The target is an ABM domain-containing protein, and the sequence used here may represent one domain of it.

Target sequence: MSVALMWEARAEAGRGPELLDWARAQALEPPPVRRETFRAPQDRVLVITWWDAPYEAEVPELPAPPPELVSRPPHRWRFEPAD

The binder is an antibody Fv, with residues numbered sequentially along each chain.

Starting design: VH: DVQLQESGPSLVKPSQTLSLTCSVTGDASKIYVWSWIRKFPGNRLEYMGYVTQDGITRYNPSLKSRISITRDTSKNQYYLDLNSVTTEDTATYYCANLQGDYWGQGTLVTVSA VL: DIVLTQSPATLSVTPGNSVSLSCRASQSVRTFLHWYQQKSHESPRLLIKYASDRASGIPSRFRGRGRGTRFRLSINSVETEDFGMYFCQQIGKGQYTFGGGTKLEIK

Here is the predicted structure of the unmutated complex.
């Protein structure tokens, strides 16, 4: 069984690189099977983690960023593999 | 497929540093967390710690003043250093991923004067 | 520290019969518990992940159940290849503790 968690946040204007560095530094315990970090236009950062767990399992999640770094609360979603 | 292989000395003197290498062949992208585990005489297993692909480490508190786990991603290798060993560190040492799907063959390390 | 207590320490069984192995945690590990088989001179082989999910290639006669602090591994119709050591491991908190093992041997 596997589940993917999406964590997406938007930095204050021009602070995308700082948010990226912050996101990459966040330890998850226990660690996921796989973790990838992406950036996108408009100072956005995406982290996807994959877990060998049932869809509804409670797994570690990235915390909310420091409030002064972001323009909004992070978006969080769960996904299961389509294949 | 992924294959793990431990290498290093089989004999270490007390007070020295035990240094082991885990070499990975095959599709290393399937492993995010690289672990060291040891098995003592008498079938007791101890999780020693890990390093992630991102360089994040976590060590068993009983070892954290003596243990270092590092990696060289360009060589697909990761390393165990255990300082100030005693005869109680005599064990078979394994590298594995955290999920336990992949294990090396294990290497016996004896700590003896 | 989370302590995992496995019982019995040794379990003797005639091939064809079924057995159940126990692993008890000193505090809840939710479902973050794995089961391994280890035969002499071999590396551990993952059998069950996350309390109940069989690892790839593991026969259906192996079945895990439990959550929280009480876990069991069942082996239906034990085969001669199943004899050896069985370990549980928790991966829910910090030290990823192993149990002391159960030896499954021929009766």
């Amino acid at each position: 069984m596997s589940v993917a968690l999406m964590w997406e946040a938007r930095a204050e204007a021009g602070r995308g690189p700082e948010l990226l560095d912050w996101a990459r530094a966040q330890a998850l315990e226990p660690p996921p099977v796989r973790r990838e970090t992406f950036r996108a236009p408009q100072d956005r950062v995406l982290v996807i983690t994959w877990w060998d767990a049932p869809y509804e399992a409670e797994v570690p999640e990235l915390p909310a960023p420091p409030p002064e770094l972001v323009s909004r609360p992070p978006h969080r979603w769960r996904f299961e593999p389509a294949d | 497929d992924v294959q793990l292989q431990e290498s290093g000395p089989s004999l270490v003197k007390p007070s020295q540093t035990l240094s082991l290498t885990c070499s990975v062949t095959g599709d290393a992208s399937k492993i995010y967390v690289w672990s060291w585990i040891r098995k003592f005489p008498g079938n007791r297993l101890e999780y020693m710690g890990y390093v992630t692909q991102d360089g994040i480490t976590r060590y068993n508190p009983s070892l954290k003043s003596r243990i270092s786990i590092t990696r060289d991603t360009s060589k697909n290798q990761y390393y165990l250093d255990l300082n100030s060993v005693t005869t109680e560190d005599t064990a078979t040492y394994y590298c594995a991923n955290l999920q336990g799907d992949y294990w090396g063959q294990g290497t016996l390390v004896t700590v003896s004067a | 520290d989370i302590v995992l207590t496995q019982s019995p320490a040794t379990l003797s069984v005639t091939p064809g019969n079924s057995v159940s192995l126990s692993c008890r945690a000193s505090q809840s590990v939710r479902t973050f518990l794995h089961w391994y088989q280890q035969k002499s001179h071999e590396s551990p082989r993952l059998l069950i992940k996350y309390a109940s999910d069989r690892a790839s290639g593991i026969p259906s006669r192996f079945r895990g159940r439990g959550r929280g602090t009480r876990f069991r591994l069942s082996i239906n119709s034990v085969e001669t290849e199943d004899f050896g050591m069985y370990f549980c491991q928790q991966i829910g908190k910090g030290q990823y503790t192993f149990g002391g093992g159960t030896k499954l041997e021929i009766k």

The site has two parts. A loop running from Glu29 through Pro30, Pro31 and Pro32 leads into a strand carrying Val33, Arg34 and Arg35. Nearby, Asp52 ends another strand and gives way to a loop containing Ala53, Pro54, Glu56, Ala57, Glu58, Val59 and Pro60. At the outset, the heavy chain lies mainly along the first stretch, while the light chain reaches Glu29, Asp52 and Glu58. All structures and binding outcomes here are computed predictions, with no affinity measurements behind them. Each step is compared with the current lead, initially the starting design.

The first step, light-chain I91F, leaves predicted affinity essentially unchanged. Ile91, in CDR-L3, only grazes the target's Pro30, whereas the larger phenylalanine packs against it. Elsewhere, light-chain Tyr50 gains contact with the target's Pro54, but heavy-chain Asp101 approaches the similarly charged Asp52. These effects may offset each other, and the starting design remains the lead.

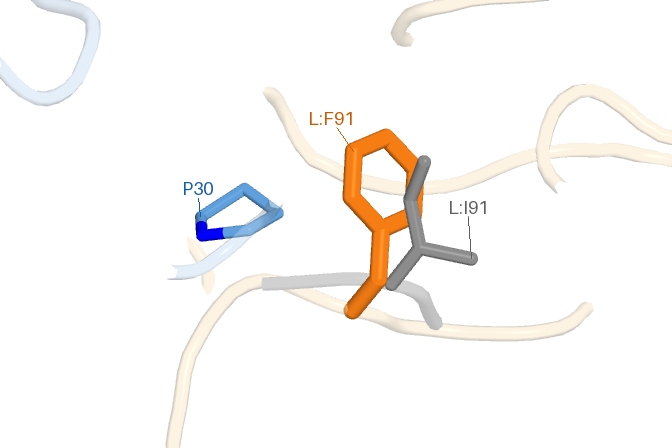
Light-chain I91F beside the target's Pro30, with the old side chain in gray, the new one in orange and target residues in blue. In every panel, a dashed line is a polar contact in that particular model; the discussion ignores those that don't recur across predictions.

The next step combines heavy-chain Y32W + light-chain D53T, and predicted affinity falls sharply. In the lead, Tyr32 of CDR-H1 rests on the target's Pro31, Pro32, Arg34 and Arg35, while Asp53 of CDR-L2 touches the target's Met1 and sits near its negatively charged Asp52. The mutant has no reliable bound pose, so its contacts cannot be read. Tryptophan may be too bulky here, but the two mutations cannot be judged separately. Neither is kept.

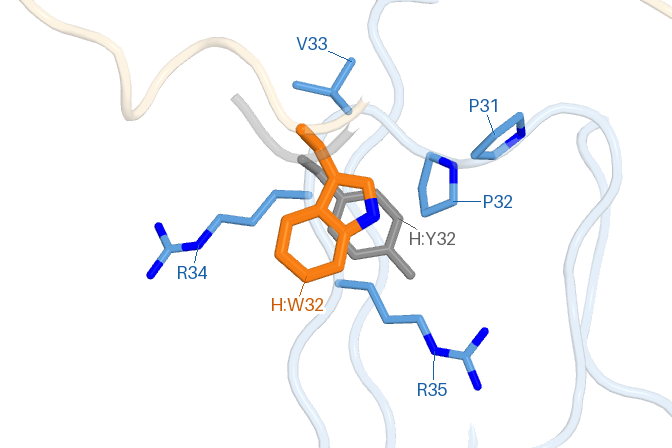
Heavy-chain Y32W with the target's Pro31, Pro32, Val33, Arg34 and Arg35.

At the same positions, heavy-chain Y32G + light-chain D53F is predicted to improve binding. Glycine gives up the tyrosine's packing and merely brushes the target's Val33. Phenylalanine removes the acid that lay near the target's Asp52 and settles on Pro54, Glu56 and Ala57. The pose also shifts: heavy-chain Thr52 reaches the target's Pro31, heavy-chain Gln99 moves from Val33 to Asp52, and heavy-chain Ile56 leaves Ala27. Not every change looks helpful, since heavy-chain Asp101 comes close to the target's Asp52. The new aromatic packing and the room left by glycine could both contribute, and the pair becomes the current lead.

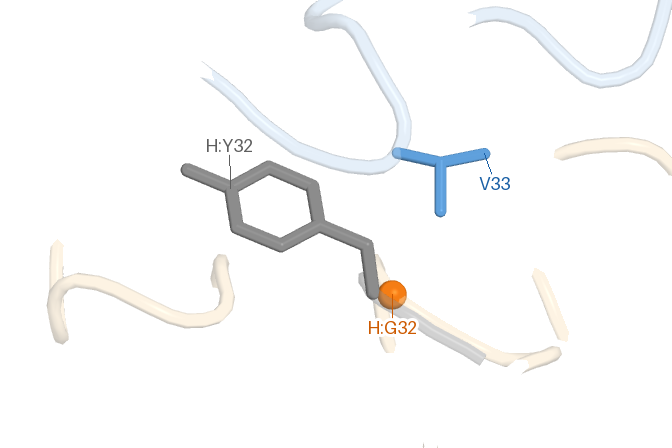
Heavy-chain Y32G near the target's Val33, with the old binder laid onto the new pose.

Light-chain F32Y is predicted to be tolerated, without a gain. Both rings at this CDR-L1 position pack against the target's Pro30, Glu58, Val59 and Pro60. The added hydroxyl finds no hydrogen-bond partner on the target, which suggests that the shared ring does the work. The lead keeps phenylalanine.

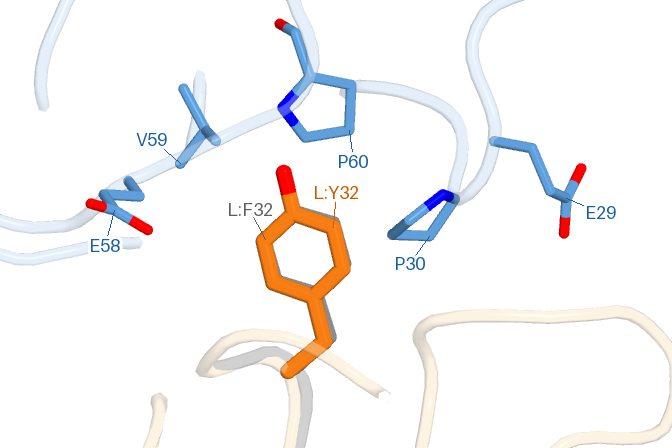
Light-chain F32Y among the target's Glu29, Pro30, Glu58, Val59 and Pro60.

Light-chain I91F, tried again in the shifted pose, makes little difference to predicted affinity. This time isoleucine already packs on the target's Pro30, and phenylalanine does likewise. Some additional packing appears around the target's Glu29, Pro54 and Val59, to no clear benefit. Either hydrophobic side chain seems adequate, and Ile91 stays.

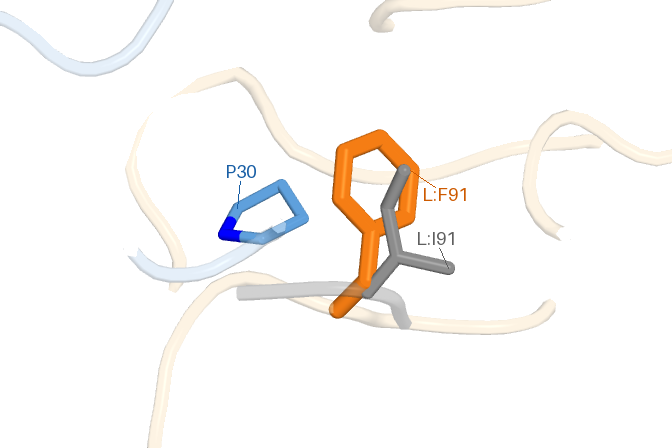
Light-chain I91F against the target's Pro30.

With light-chain K49A + Y96N, predicted affinity holds about level. Framework residue Lys49 forms a salt bridge with the target's Asp52, and Tyr96 of CDR-L3 hydrogen-bonds to Glu29 while packing on Glu29 and Pro30. Neither replacement keeps a stable contact with the target. However, heavy-chain Asn97 gains a hydrogen bond to the target's Asp52, and light-chain Tyr50 packs on Pro54, which may compensate. Contacts that look important can thus prove replaceable in a model. The lead is unchanged.

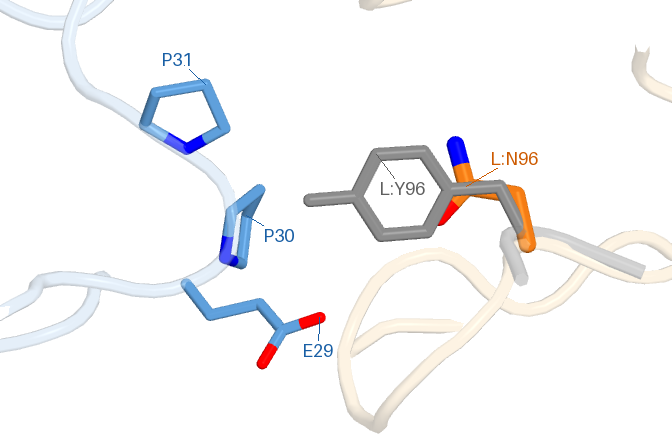
Light-chain Y96N with the target's Glu29, Pro30 and Pro31.

Predicted affinity rises with light-chain G94F. Like the glycine before it, this CDR-L3 phenylalanine makes only glancing contact with the target's Glu29, although heavy-chain Leu98 now packs on Pro30. The local contacts do little to explain the gain. Replacing glycine restricts backbone freedom, so one possibility is that the loop holds a useful shape more readily. Phe94 joins the current lead.

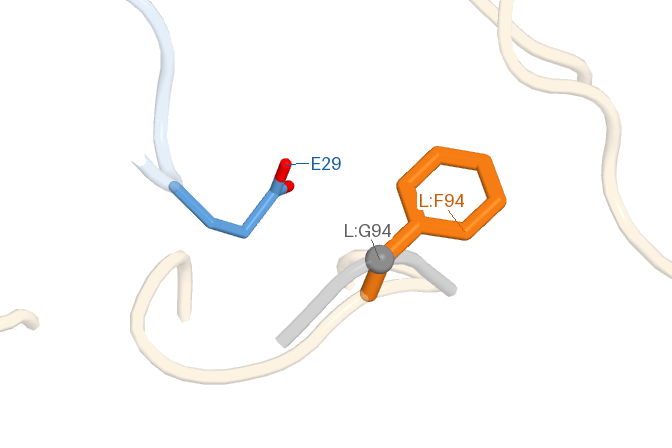
Light-chain G94F near the target's Glu29.

Light-chain F53T is predicted to be severely damaging. Phenylalanine spans the target's Pro54, Glu56 and Ala57, but threonine reaches only Pro54. Farther away, heavy-chain Leu98 loses its packing on the target's Pro30, and light-chain Tyr96 loses its packing on Glu29. Because this mutation stands alone, it isolates the value of Phe53, whose broad ring probably covers this loop in a way a short polar side chain cannot. Phenylalanine is retained.

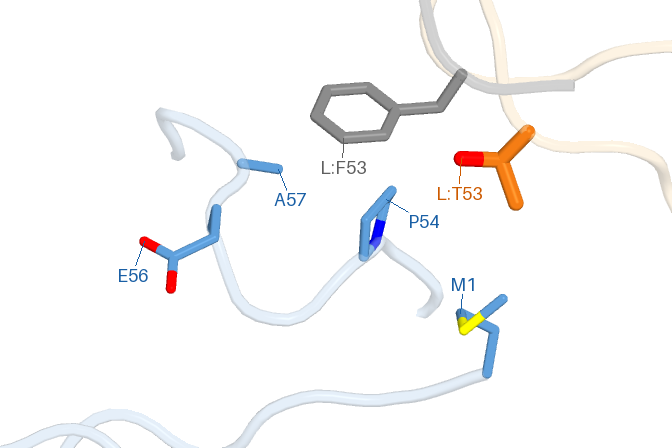
Light-chain F53T with the target's Met1, Pro54, Glu56 and Ala57.

The step heavy-chain K30S + light-chain F94K is predicted to impair binding. In CDR-H1, Lys30 has no lasting contact with the target, and serine only skims Val33. Lysine at light-chain position 94 might seem a natural partner for the target's Glu29, yet it makes no salt bridge and remains as marginal a contact as phenylalanine. Heavy-chain Leu98 also slips off the target's Pro30. Losing Phe94 is a plausible cause, though the serine may share responsibility, and both mutations are dropped.

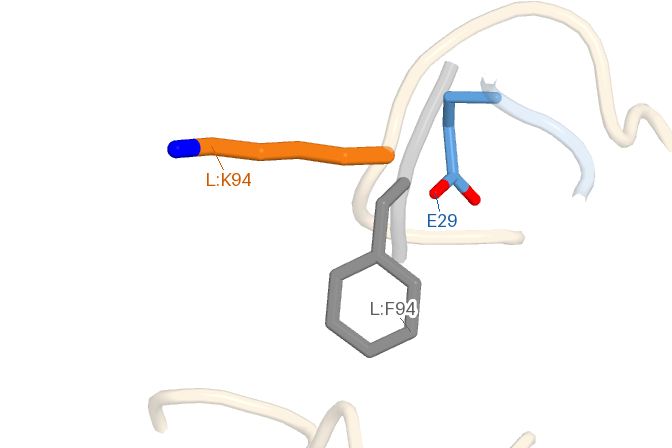
Light-chain F94K near the target's Glu29.

Under light-chain F53S + F94G, predicted affinity falls steeply. Serine, like threonine earlier, touches the target's Pro54 but leaves Glu56 and Ala57 uncovered, and glycine makes no consistent contact. The hydrogen bond from light-chain Thr31 to the target's Glu58 disappears, as does the packing of heavy-chain Leu98 on Pro30. The result agrees with the single mutations at both positions, although their shares of this loss are unknown. The lead keeps both phenylalanines.

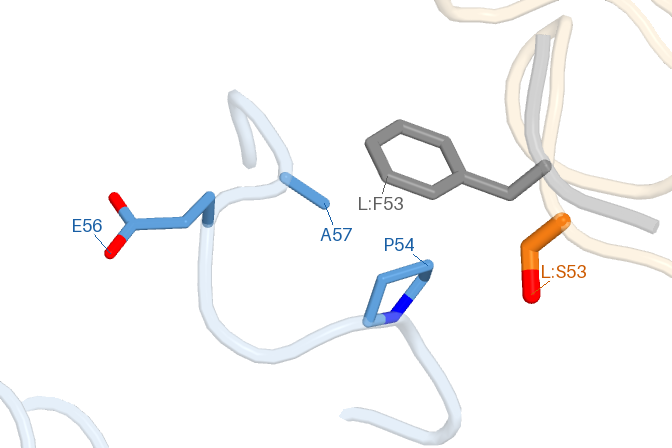
Light-chain F53S with the target's Pro54, Glu56 and Ala57.

Heavy-chain Y50V + light-chain F94Y is predicted to be damaging. Tyr50 of CDR-H2 hydrogen-bonds to the target's Glu29 and packs on Pro31, and the short, nonpolar valine does neither. Tyr94 gains a backbone hydrogen bond with Glu29, but heavy-chain Leu98 and light-chain Tyr96 both lose their packing on the target's Pro30. Removal of the Tyr50 side chain is a reasonable suspect, although this step does not isolate it. The pair is set aside.

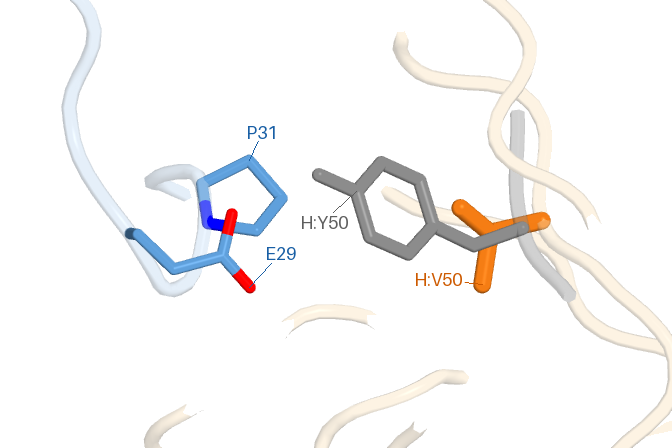
Heavy-chain Y50V with the target's Glu29 and Pro31.

For light-chain G92S, predicted affinity scarcely moves. Glycine and serine at this CDR-L3 position both sit at the fringe of the target's Glu29. Light-chain Phe94 gains a backbone hydrogen bond with that glutamate while heavy-chain Tyr50 loses its own hydrogen bond to it, apparently an even exchange. Gly92 remains.

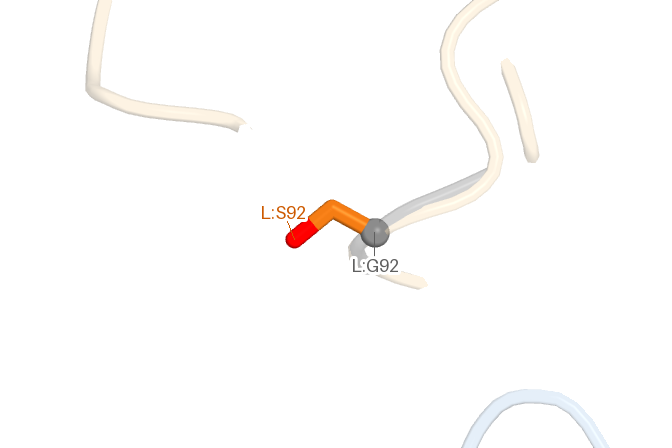
Light-chain G92S, with no target residue close enough to be drawn.

Predicted affinity falls with heavy-chain L98I. Leucine, in CDR-H3, packs on the target's Pro30 and Pro31, whereas isoleucine keeps only Pro31. The two side chains are isomers, but isoleucine branches closer to the backbone, which probably makes it a poorer fit to the adjacent proline rings. The lead retains Leu98.

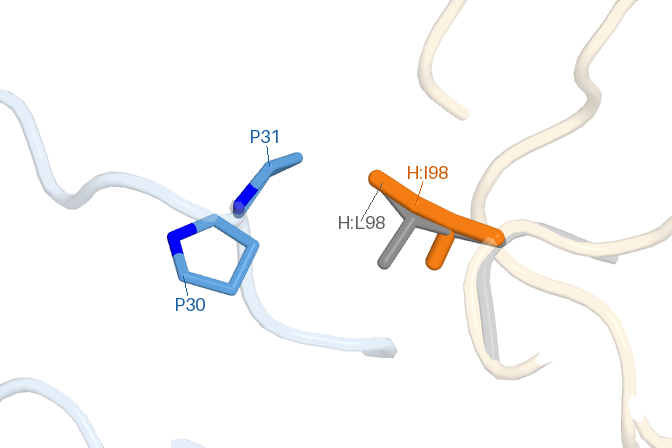
Heavy-chain L98I against the target's Pro30 and Pro31.

Heavy-chain Q53Y is predicted to be advantageous. Glutamine at this CDR-H2 position hardly engages the target's Val33 and Arg34. Tyrosine packs on both and hydrogen-bonds to the backbone of Arg35. This chemistry appears well suited to an exposed strand: a ring can lie against valine and the aliphatic part of arginine, while a hydroxyl can pair with the main chain. Tyr53 is carried into the current lead.

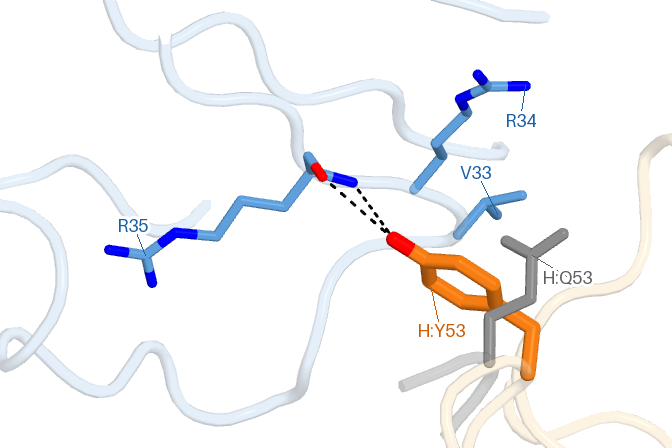
Heavy-chain Q53Y along the target's Val33, Arg34 and Arg35.

Heavy-chain A28S is predicted to be neutral. Neither residue at this CDR-H1 position maintains contact with the target. Heavy-chain Leu98 loses its packing on the target's Pro30 at no evident cost, a warning that this contact alone cannot account for the earlier gains and losses. Ala28 stays.

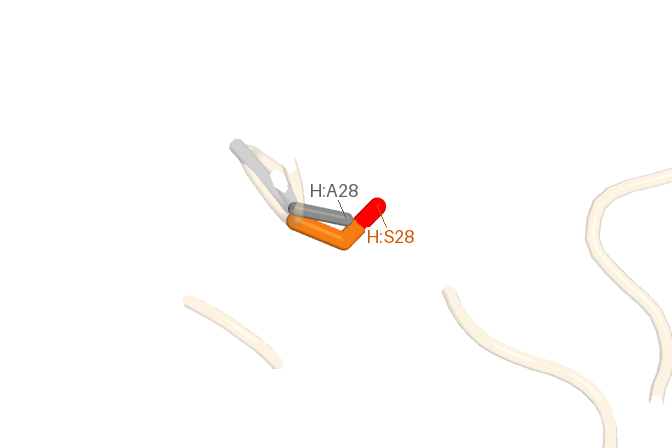
Heavy-chain A28S, with no target residue near enough to be drawn.

The combination heavy-chain L98M + light-chain F53M is predicted to impair binding greatly. Met98 preserves leucine's contacts with the target's Pro30 and Pro31. Met53 keeps Pro54, but trades Glu56 and Ala57 for the target's Met1 and Ala53. Light-chain Thr31 also loses its hydrogen bond to the target's Glu58, and light-chain Tyr50 comes away from Ala57. These losses cluster around the Ala57 loop, suggesting that a flexible hydrophobic chain is no substitute for the Phe53 ring, though Met98 may contribute too. Neither mutation is adopted.

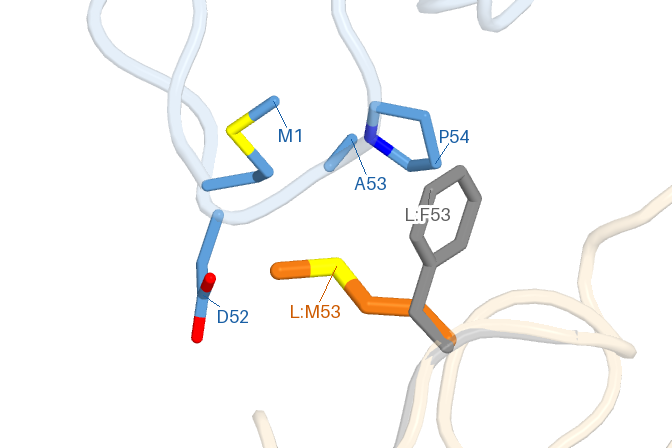
Light-chain F53M with the target's Met1, Asp52, Ala53 and Pro54, with the old binder laid onto the new pose.

Light-chain Q95P is predicted to be tolerated, with affinity about the same. Neither glutamine nor proline at this CDR-L3 position holds a contact with the target. Light-chain Lys49 and Phe94 gain hydrogen bonds involving backbone atoms, with the target's Asp52 and Glu29 respectively, while heavy-chain Tyr50 releases Glu29 and heavy-chain Leu98 releases Pro30. The rearrangement seems to balance out, and Gln95 is kept.

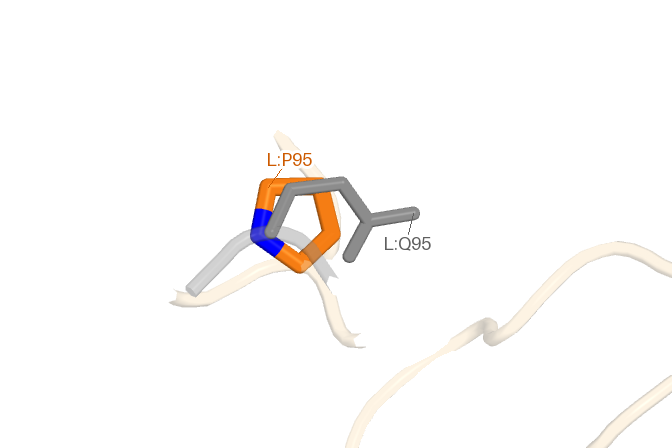
Light-chain Q95P, with no target residue within drawing range.

The best design overall therefore carries heavy-chain Y32G + Q53Y and light-chain D53F + G94F. It is predicted to bind far better than the starting design, and its interface is modelled with confidence.

Final design: VH: DVQLQESGPSLVKPSQTLSLTCSVTGDASKIGVWSWIRKFPGNRLEYMGYVTYDGITRYNPSLKSRISITRDTSKNQYYLDLNSVTTEDTATYYCANLQGDYWGQGTLVTVSA VL: DIVLTQSPATLSVTPGNSVSLSCRASQSVRTFLHWYQQKSHESPRLLIKYASFRASGIPSRFRGRGRGTRFRLSINSVETEDFGMYFCQQIGKFQYTFGGGTKLEIK

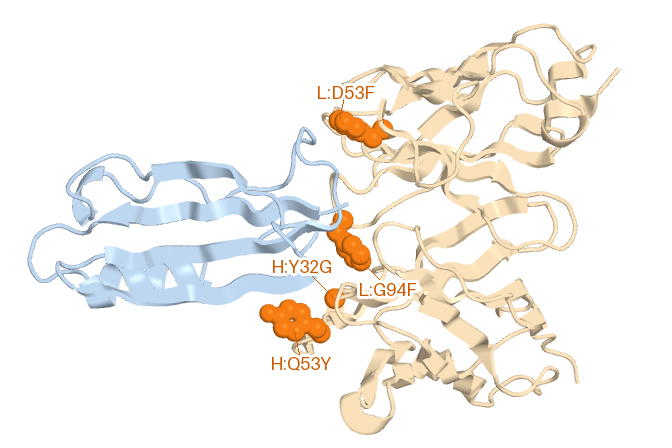
The whole final complex, with the target in pale blue, the binder in pale orange and the side chains that differ from the start as orange spheres.

For this target, the predictions favor aromatic side chains on both parts of the site. The clearest preferences are phenylalanine at light-chain position 53, covering the target's Pro54, Glu56 and Ala57, and tyrosine at heavy-chain position 53, lying along Val33 and Arg34 and bonding to the Arg35 backbone. Phenylalanine is also favored at light-chain position 94, beside the target's Glu29, for less obvious reasons. The target's Pro30 and Pro31 suit hydrophobic partners: leucine at heavy-chain position 98, phenylalanine or tyrosine at light-chain position 32, and isoleucine or phenylalanine at light-chain position 91.

Polar contacts surround this packing. Heavy-chain Tyr50 and Arg58 and light-chain Tyr96 engage the target's Glu29, light-chain Arg30 and Thr31 engage Glu58, and light-chain Lys49 pairs with Asp52, although Lys49 and Tyr96 can be replaced together at little predicted cost. The predictions argue against short polar residues at light-chain position 53, isoleucine at heavy-chain position 98 and glycine at light-chain position 94. Evidence from paired mutations adds weaker cautions against methionine at light-chain position 53, lysine at light-chain position 94, valine at heavy-chain position 50 and tryptophan at heavy-chain position 32, where the best design has only a glycine.